Student: The target is a SpoU-type tRNA/rRNA methyltransferase domain protein from candidate-phyla bacteria: MRRRWCGCHRRDVRIARLYNARMSRHIILFAHNIRSLWNIGALFRSCDCFAVEKLILSGYTATPPRREIAKTALGADEWIPWEKVENPQSAIQQLSNEGWKIVALEQSKRSIALQEYSPPEKTCLIVGHEVLGVPEEILKLCDDVVHIPMLGKKKSLNVSVAAGIALHHLRSYNHD

The starting minibinder is: MREYTDEELDRMTEAEIIALIRELALLAGPSADEAYEIMVSMWNSYKSSHSPAEIVAAMRIEVENMLREQAEAEEEEEQ

Folding the sequences together gives this model.
Amino acid sequence: MRRRWCGCHRRDVRIARLYNARMSRHIILFAHNIRSLWNIGALFRSCDCFAVEKLILSGYTATPPRREIAKTALGADEWIPWEKVENPQSAIQQLSNEGWKIVALEQSKRSIALQEYSPPEKTCLIVGHEVLGVPEEILKLCDDVVHIPMLGKKKSLNVSVAAGIALHHLRSYNHD
Amino acid sequence: MREYTDEELDRMTEAEIIALIRELALLAGPSADEAYEIMVSMWNSYKSSHSPAEIVAAMRIEVENMLREQAEAEEEEEQ
Repeated sequence: MRRRWCGCHRRDVRIARLYNARMSRHIILFAHNIRSLWNIGALFRSCDCFAVEKLILSGYTATPPRREIAKTALGADEWIPWEKVENPQSAIQQLSNEGWKIVALEQSKRSIALQEYSPPEKTCLIVGHEVLGVPEEILKLCDDVVHIPMLGKKKSLNVSVAAGIALHHLRSYNHD
Repeated sequence: MREYTDEELDRMTEAEIIALIRELALLAGPSADEAYEIMVSMWNSYKSSHSPAEIVAAMRIEVENMLREQAEAEEEEEQ
């Protein structure tokens, strides 16, 4: 599917957008190479819960409508604006030009602990493949890289869980 | 389908990896065409930063996930 699917609906989304217009912080979630349809649906649900403006789907990430996405999205895939992008690098550069800070959720040499990160007013959060992470070509375009410290024996989290934790931090951070 | 050691995978040429991807994709059954496209995309996205063995291991996980998702969808349609 070359062109992106526009799933924006005006009913419930309009009410949520009016509430979000009073917030000081704006968030886009950018999901690149998410393979699991269950994780995509969970990402939609987290976007609804944390008032994310748009979910951008990139790479081989599947899009609505899919039954498996709907099962975990619980309707959010019909409410949250989303689009599929063909060229992630161009999409990221465009967001940067519009004043978005591009932040990858990834463990890397330059990543900082999420709890130490002071998010700007406009944040585009990038999450990547469940096992392989965010490709280096995408990481090179990011302004910041953040990670969630793992304190136990397991060294990774499910991507939808990690995204929820990061979105909560971005939404709840108090500059004042 | 033959199992390969990590060392065998890491010695494969790109042509050999693509051939392996075709074999792996067939394991996804009705989803084989979709699985093939996803796995080629995974290879191209990660080959510069990950070993062939790491990428192929992720591909096997993706096939298992696709088969599980398909089985669950079929169960729901039978009700």

Where do they meet?

Tutor: The binder's third and fourth helices cover target loops bearing Asn33, Arg35, Tyr60 and the stretch from His129 to Pro135, and reach the target's basic Arg66, Arg67 and Lys71. All structures and binding verdicts here are computed, not measured. Each design is compared with the reference, the best so far.

Student: What does Y46I do?

Tutor: It is predicted to bind worse. The binder's Tyr46, in helix three, lies against target His129, Leu132, Gly133 and Pro135, hydrogen-bonding to Asn33 and the Gly133 backbone. Isoleucine lacks the ring and hydroxyl, which probably explains why no reliable placement emerges.

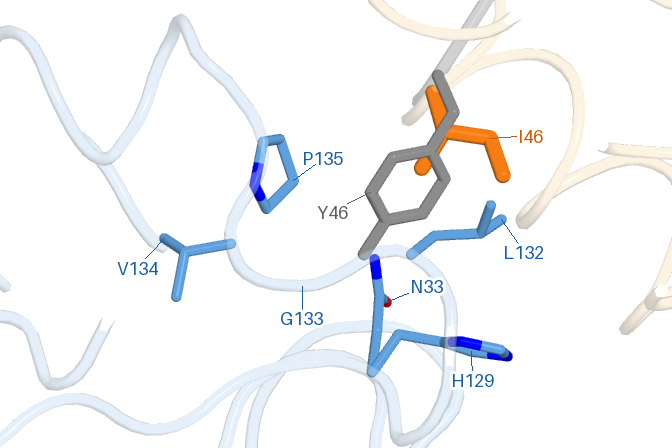
Y46I overlaid on the earlier pose near target Asn33, His129 and Leu132, with the old side chain gray, the new orange and target residues blue. These views use one predicted model apiece and draw its polar contacts as dashes; only those that persist from model to model count as bonds in the text.

Student: And M42D/Y46V/E62H?

Tutor: Predicted binding is far weaker, and the pose is uncertain. Besides Tyr46, the binder gives up Met42, which rests on target Tyr60 and His129, and helix four's Glu62, which salt-bridges target Arg35. Any of these losses could matter.

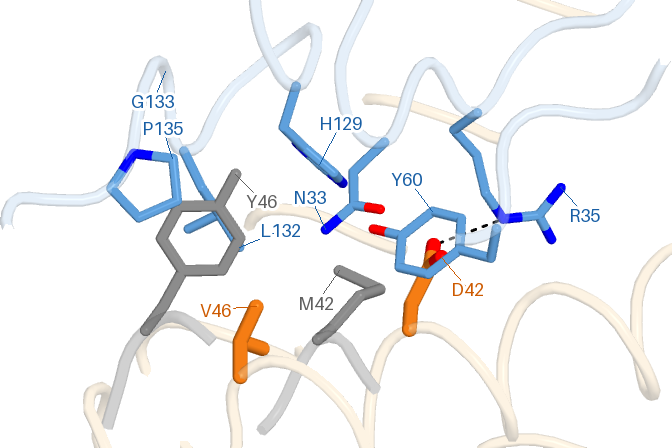
Y46V and M42D with target Tyr60, His129 and Leu132.

Student: How about E34D/I38N/E72D?

Tutor: This design is expected to be a weaker binder, with no dependable pose. In the reference, binder Glu34 pairs with target Arg66, Ile38 leans on target Arg35 and Tyr60, and Glu72 grazes target Trp38. Shorter acids and a polar replacement for isoleucine may loosen those contacts.

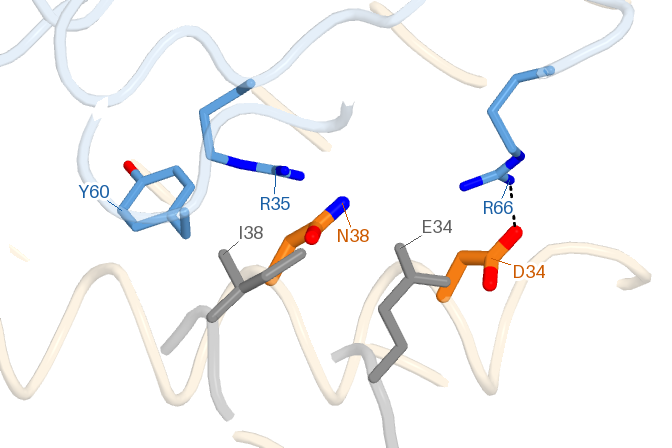
I38N and E34D with target Arg35, Tyr60 and Arg66.

Student: What about Q70R/A73V/E76D?

Tutor: It is predicted to bind better and becomes the reference. Along helix four, Val73 nestles against target Arg67 and Glu68, where alanine made a backbone hydrogen bond to Arg67. Asp76 keeps the salt bridge to target Lys71 but drops the one to Arg67, and Arg70 newly brushes Glu68. Valine's extra nonpolar surface may help, though no replacement is isolated.

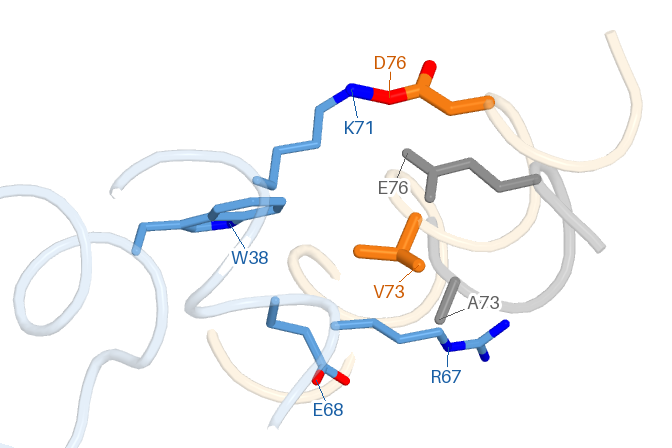
A73V and E76D with target Arg67, Glu68 and Lys71.

Student: What happens with M42I/Y46V/E72I?

Tutor: Predicted binding is much weaker, and the binder cannot be placed with confidence. Branched side chains replace Met42 and Tyr46 beside target His129, and Glu72, now resting on target Trp38. Staying hydrophobic seems insufficient, and losing the tyrosine is again a suspect.

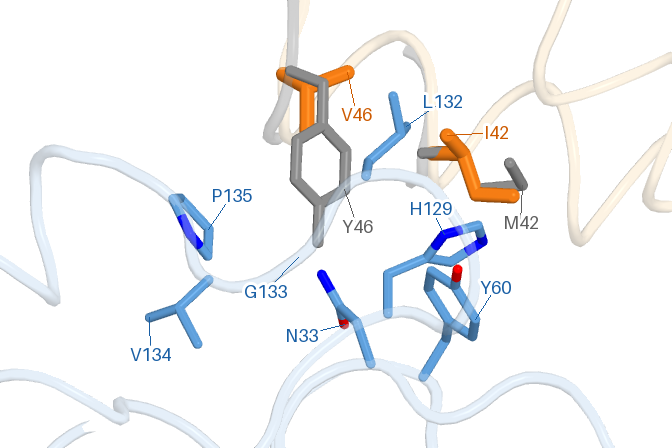
Y46V and M42I with target Tyr60, His129 and Leu132.

Student: And E62D alone?

Tutor: It is expected to be a stronger binder, so it is carried forward. Like glutamate, Asp62 salt-bridges target Arg35 and hydrogen-bonds to His129. The shorter acid may fit more comfortably, but the contacts don't explain the gain: it sits near the target's like-charged Glu130, and binder Tyr46 loses its bond to Asn33.

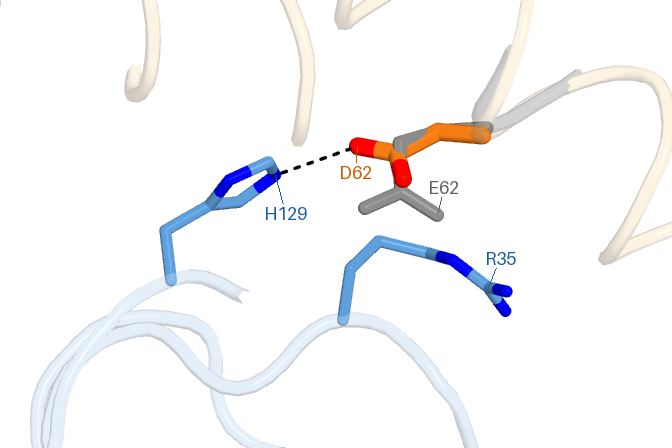
E62D with target Arg35 and His129.

Student: What does A58M give?

Tutor: A design predicted to bind far worse. Methionine touches target Val131 and Leu132 just as alanine does from helix four, but binder Ile38 loses touch with target Arg35. The extra bulk may nudge the binder out of position.

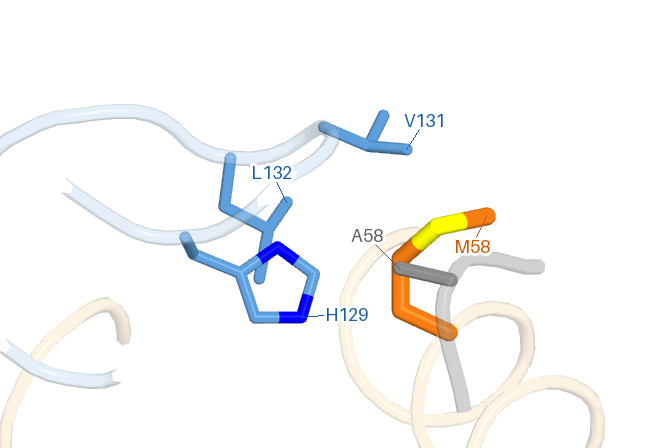
A58M with target His129, Val131 and Leu132.

Student: How does I38D/Y46D/D62K fare?

Tutor: Predicted binding is much weaker, with no trustworthy pose. Acids replace two binder residues that cover target Tyr60 and the Leu132 loop, while lysine puts positive charge where Asp62 paired with target Arg35. Burying charges and bringing like charges together could both hurt.

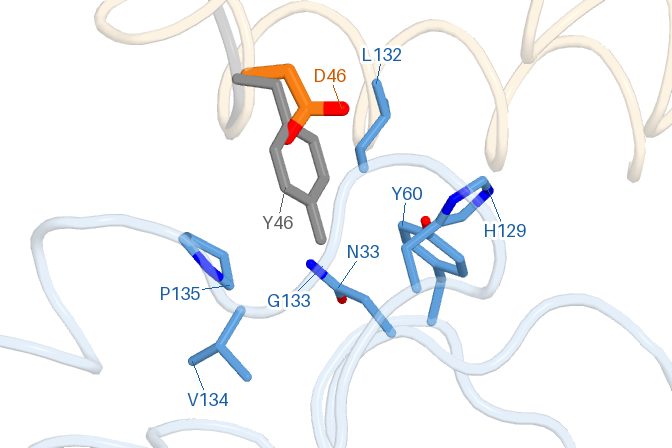
Y46D overlaid on the earlier pose near target His129, Leu132 and Pro135.

Student: And A58E?

Tutor: It is expected to be a far weaker binder. Glu58 still touches target Val131 and Leu132, reaches His129 and even salt-bridges Arg35. However, the binder's Glu34, Ile38 and Ser41 lose contacts with target Arg66, Arg35 and Tyr60, respectively. Together with the methionine result, this suggests little room at position 58.

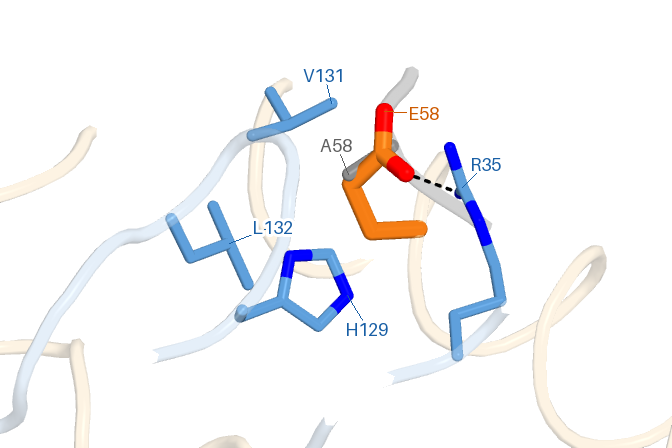
A58E with target Arg35, His129, Val131 and Leu132.

Student: What about M59Y/N65R/E77D?

Tutor: This one is predicted to bind worse. In helix four, position 59 stays clear of the target, Arg65 meets target Glu130, and Asp77 keeps the salt bridge to target Arg67 without glutamate's snug contact. Binder Glu34, Tyr46 and Met66 also shed contacts, suggesting a wider shift.

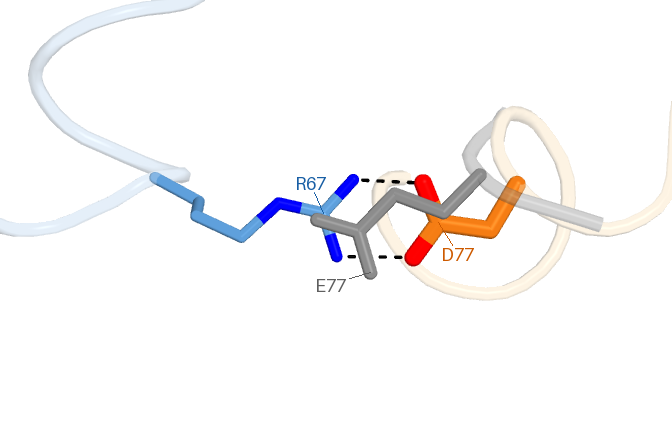
E77D with target Arg67.

Student: And E37R/S48N/H50Y?

Tutor: Predicted binding is about the same, so the reference stays. Binder positions 37 and 48 make no lasting contact before or after. In the loop following helix three, Tyr50 lies against target Leu132 as histidine did, adding a hydrogen bond to its backbone without evident benefit.

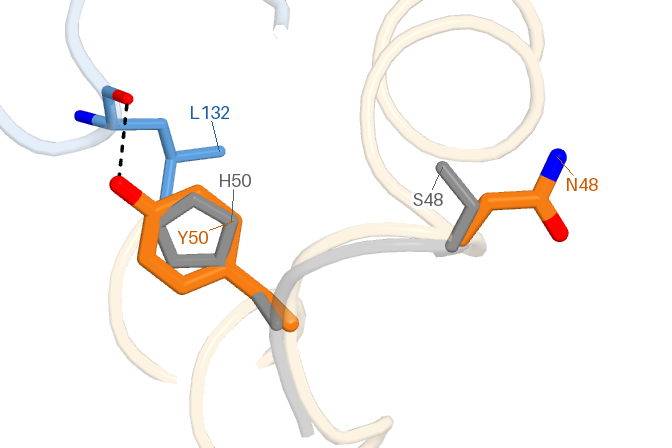
H50Y and S48N with target Leu132.

Student: What does Y46R do?

Tutor: It is predicted to bind much worse. Arginine hydrogen-bonds to the target backbone at Leu132 and Gly133 and touches Leu132 and Pro135, but loses tyrosine's close fit against His129 and Gly133. Given the isoleucine result too, the flat aromatic ring probably supplies something that neither hydrogen bonds nor greasiness can replace.

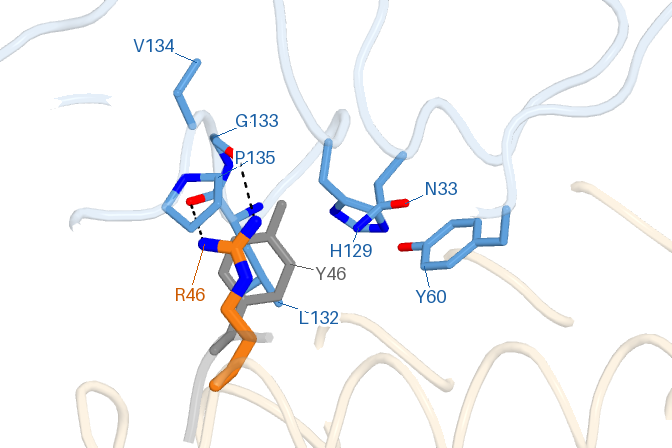
Y46R with target His129, Leu132, Gly133 and Pro135.

Student: How about L27Y/P30D/N65R?

Tutor: Expect a far weaker binder, say the predictions. Binder positions 27, in helix two, and 30, in the next loop, remain off the interface. Arg65 skims target Arg35, as asparagine did, and also Glu130, while binder Ile38 slips off Arg35. These small changes hardly explain the drop; an altered binder shape is one possibility.

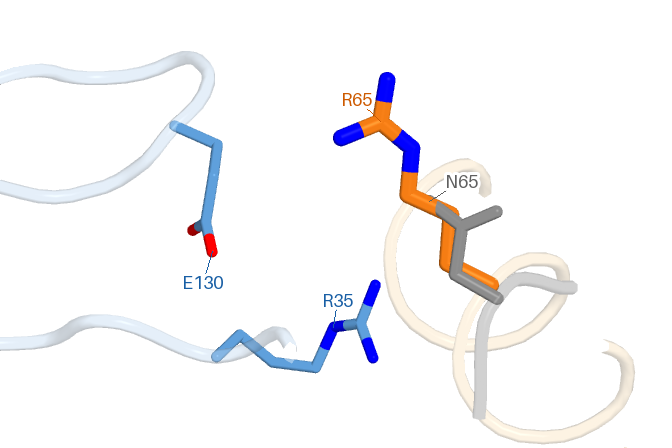
N65R with target Arg35 and Glu130.

Student: And E34M/S45Q/E69K?

Tutor: Predicted binding is far weaker. Binder Glu69, in helix four, salt-bridges target Arg35 and hydrogen-bonds to Ser36 and the Leu37 backbone. Lysine forfeits those bonds, pairing with target Glu68 but approaching positive Arg66. Met34 loses the salt bridge to Arg66. Gln45 gains hydrogen bonds to target His32 and Asn33, apparently too little to offset the lost acids.

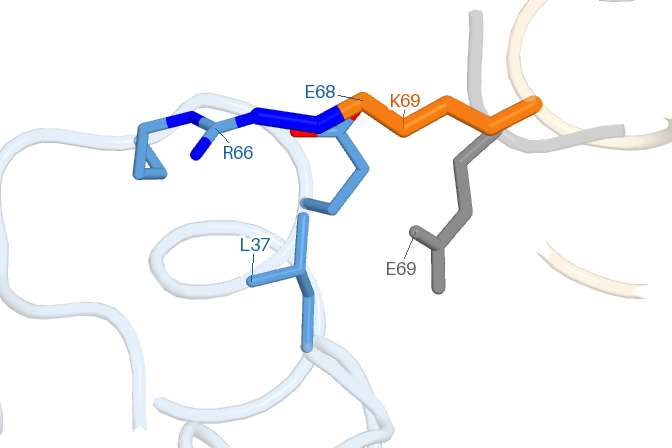
E69K with target Leu37, Arg66 and Glu68, the old binder overlaid on the new pose.

Student: What about A19E?

Tutor: It is predicted to bind about equally well, and is not kept. Neither side chain at this helix two position engages the target, so the added charge presumably has little to act on.

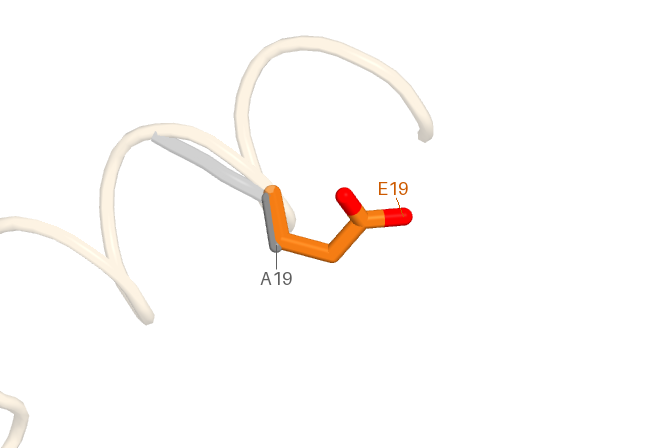
A19E, with no target residue near enough to draw.

Student: And N65E/R70Y/E72L?

Tutor: Predicted binding is essentially unchanged, leaving the reference in place. Binder Glu65 gains a salt bridge to target Arg35, Tyr70 loses arginine's light touch on target Glu68, and Leu72 keeps target Trp38 but not Lys71. Gains and losses may cancel, or these positions may simply be tolerant.

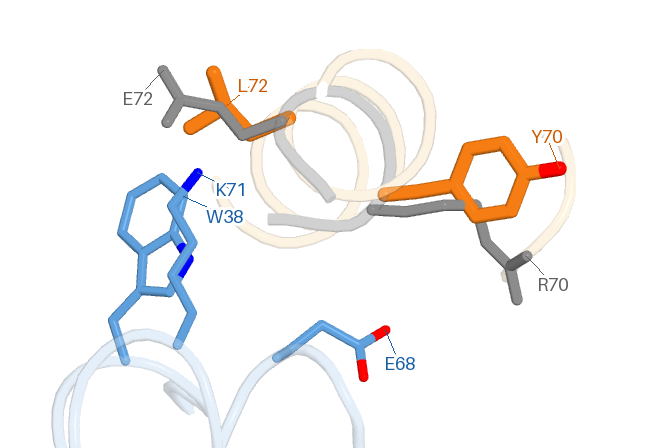
E72L and R70Y with target Trp38, Glu68 and Lys71.

Student: What does S45T/E69V/R70I give?

Tutor: A design expected to be a much weaker binder, with an unresolved pose. Binder Ser45 and Arg70 only graze the target, whereas Glu69 has polar bonds to target Arg35, Ser36 and Leu37 that valine's side chain cannot make. That loss is the likeliest cause, though it is not isolated.

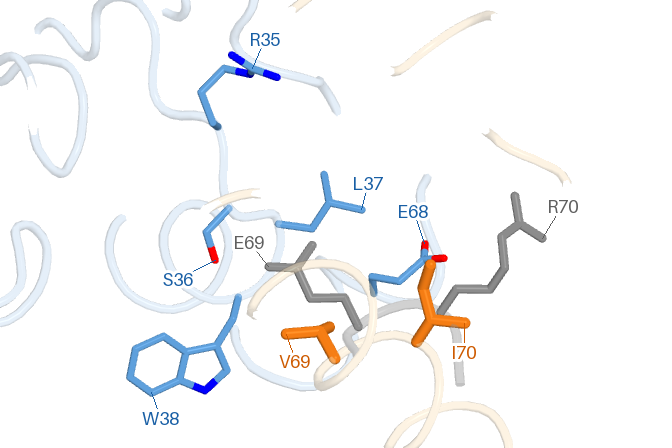
E69V and R70I with target Arg35, Ser36, Leu37 and Glu68.

Student: Which design comes out best overall?

Tutor: The one combining Q70R/A73V/E76D with E62D. It is predicted to bind far better than the start, with a confidently modelled interface: MREYTDEELDRMTEAEIIALIRELALLAGPSADEAYEIMVSMWNSYKSSHSPAEIVAAMRIDVENMLRERAEVEEDEEQ

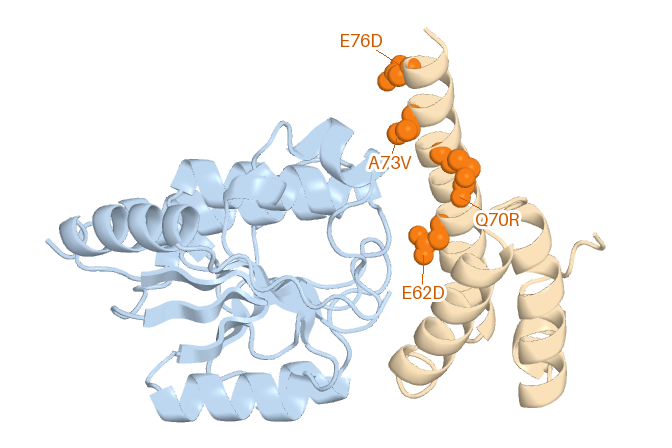
The final complex, with the target pale blue, the binder pale orange and side chains differing from the start as orange spheres.

Student: So what does this target want from a binder?

Tutor: The predictions favor tyrosine at binder position 46, against the target's His129 to Pro135 loop, and small alanine at 58, beside Val131 and Leu132. Around target Arg35 they favor acids, with aspartate preferred at 62 and glutamate retained at 69.

The best design also keeps nonpolar Ile38 and Met42 over target Tyr60, has Val73 against target Arg67, and sets Glu34, Glu77 and Asp76 opposite target Arg66, Arg67 and Lys71. Support for these, and for Glu69, comes from grouped replacements, so it is less certain.

The predictions argue against replacing Tyr46, enlarging Ala58 or putting positive charge at 62 or 69, and an extra salt bridge or hydrogen bond does not by itself make predicted binding stronger.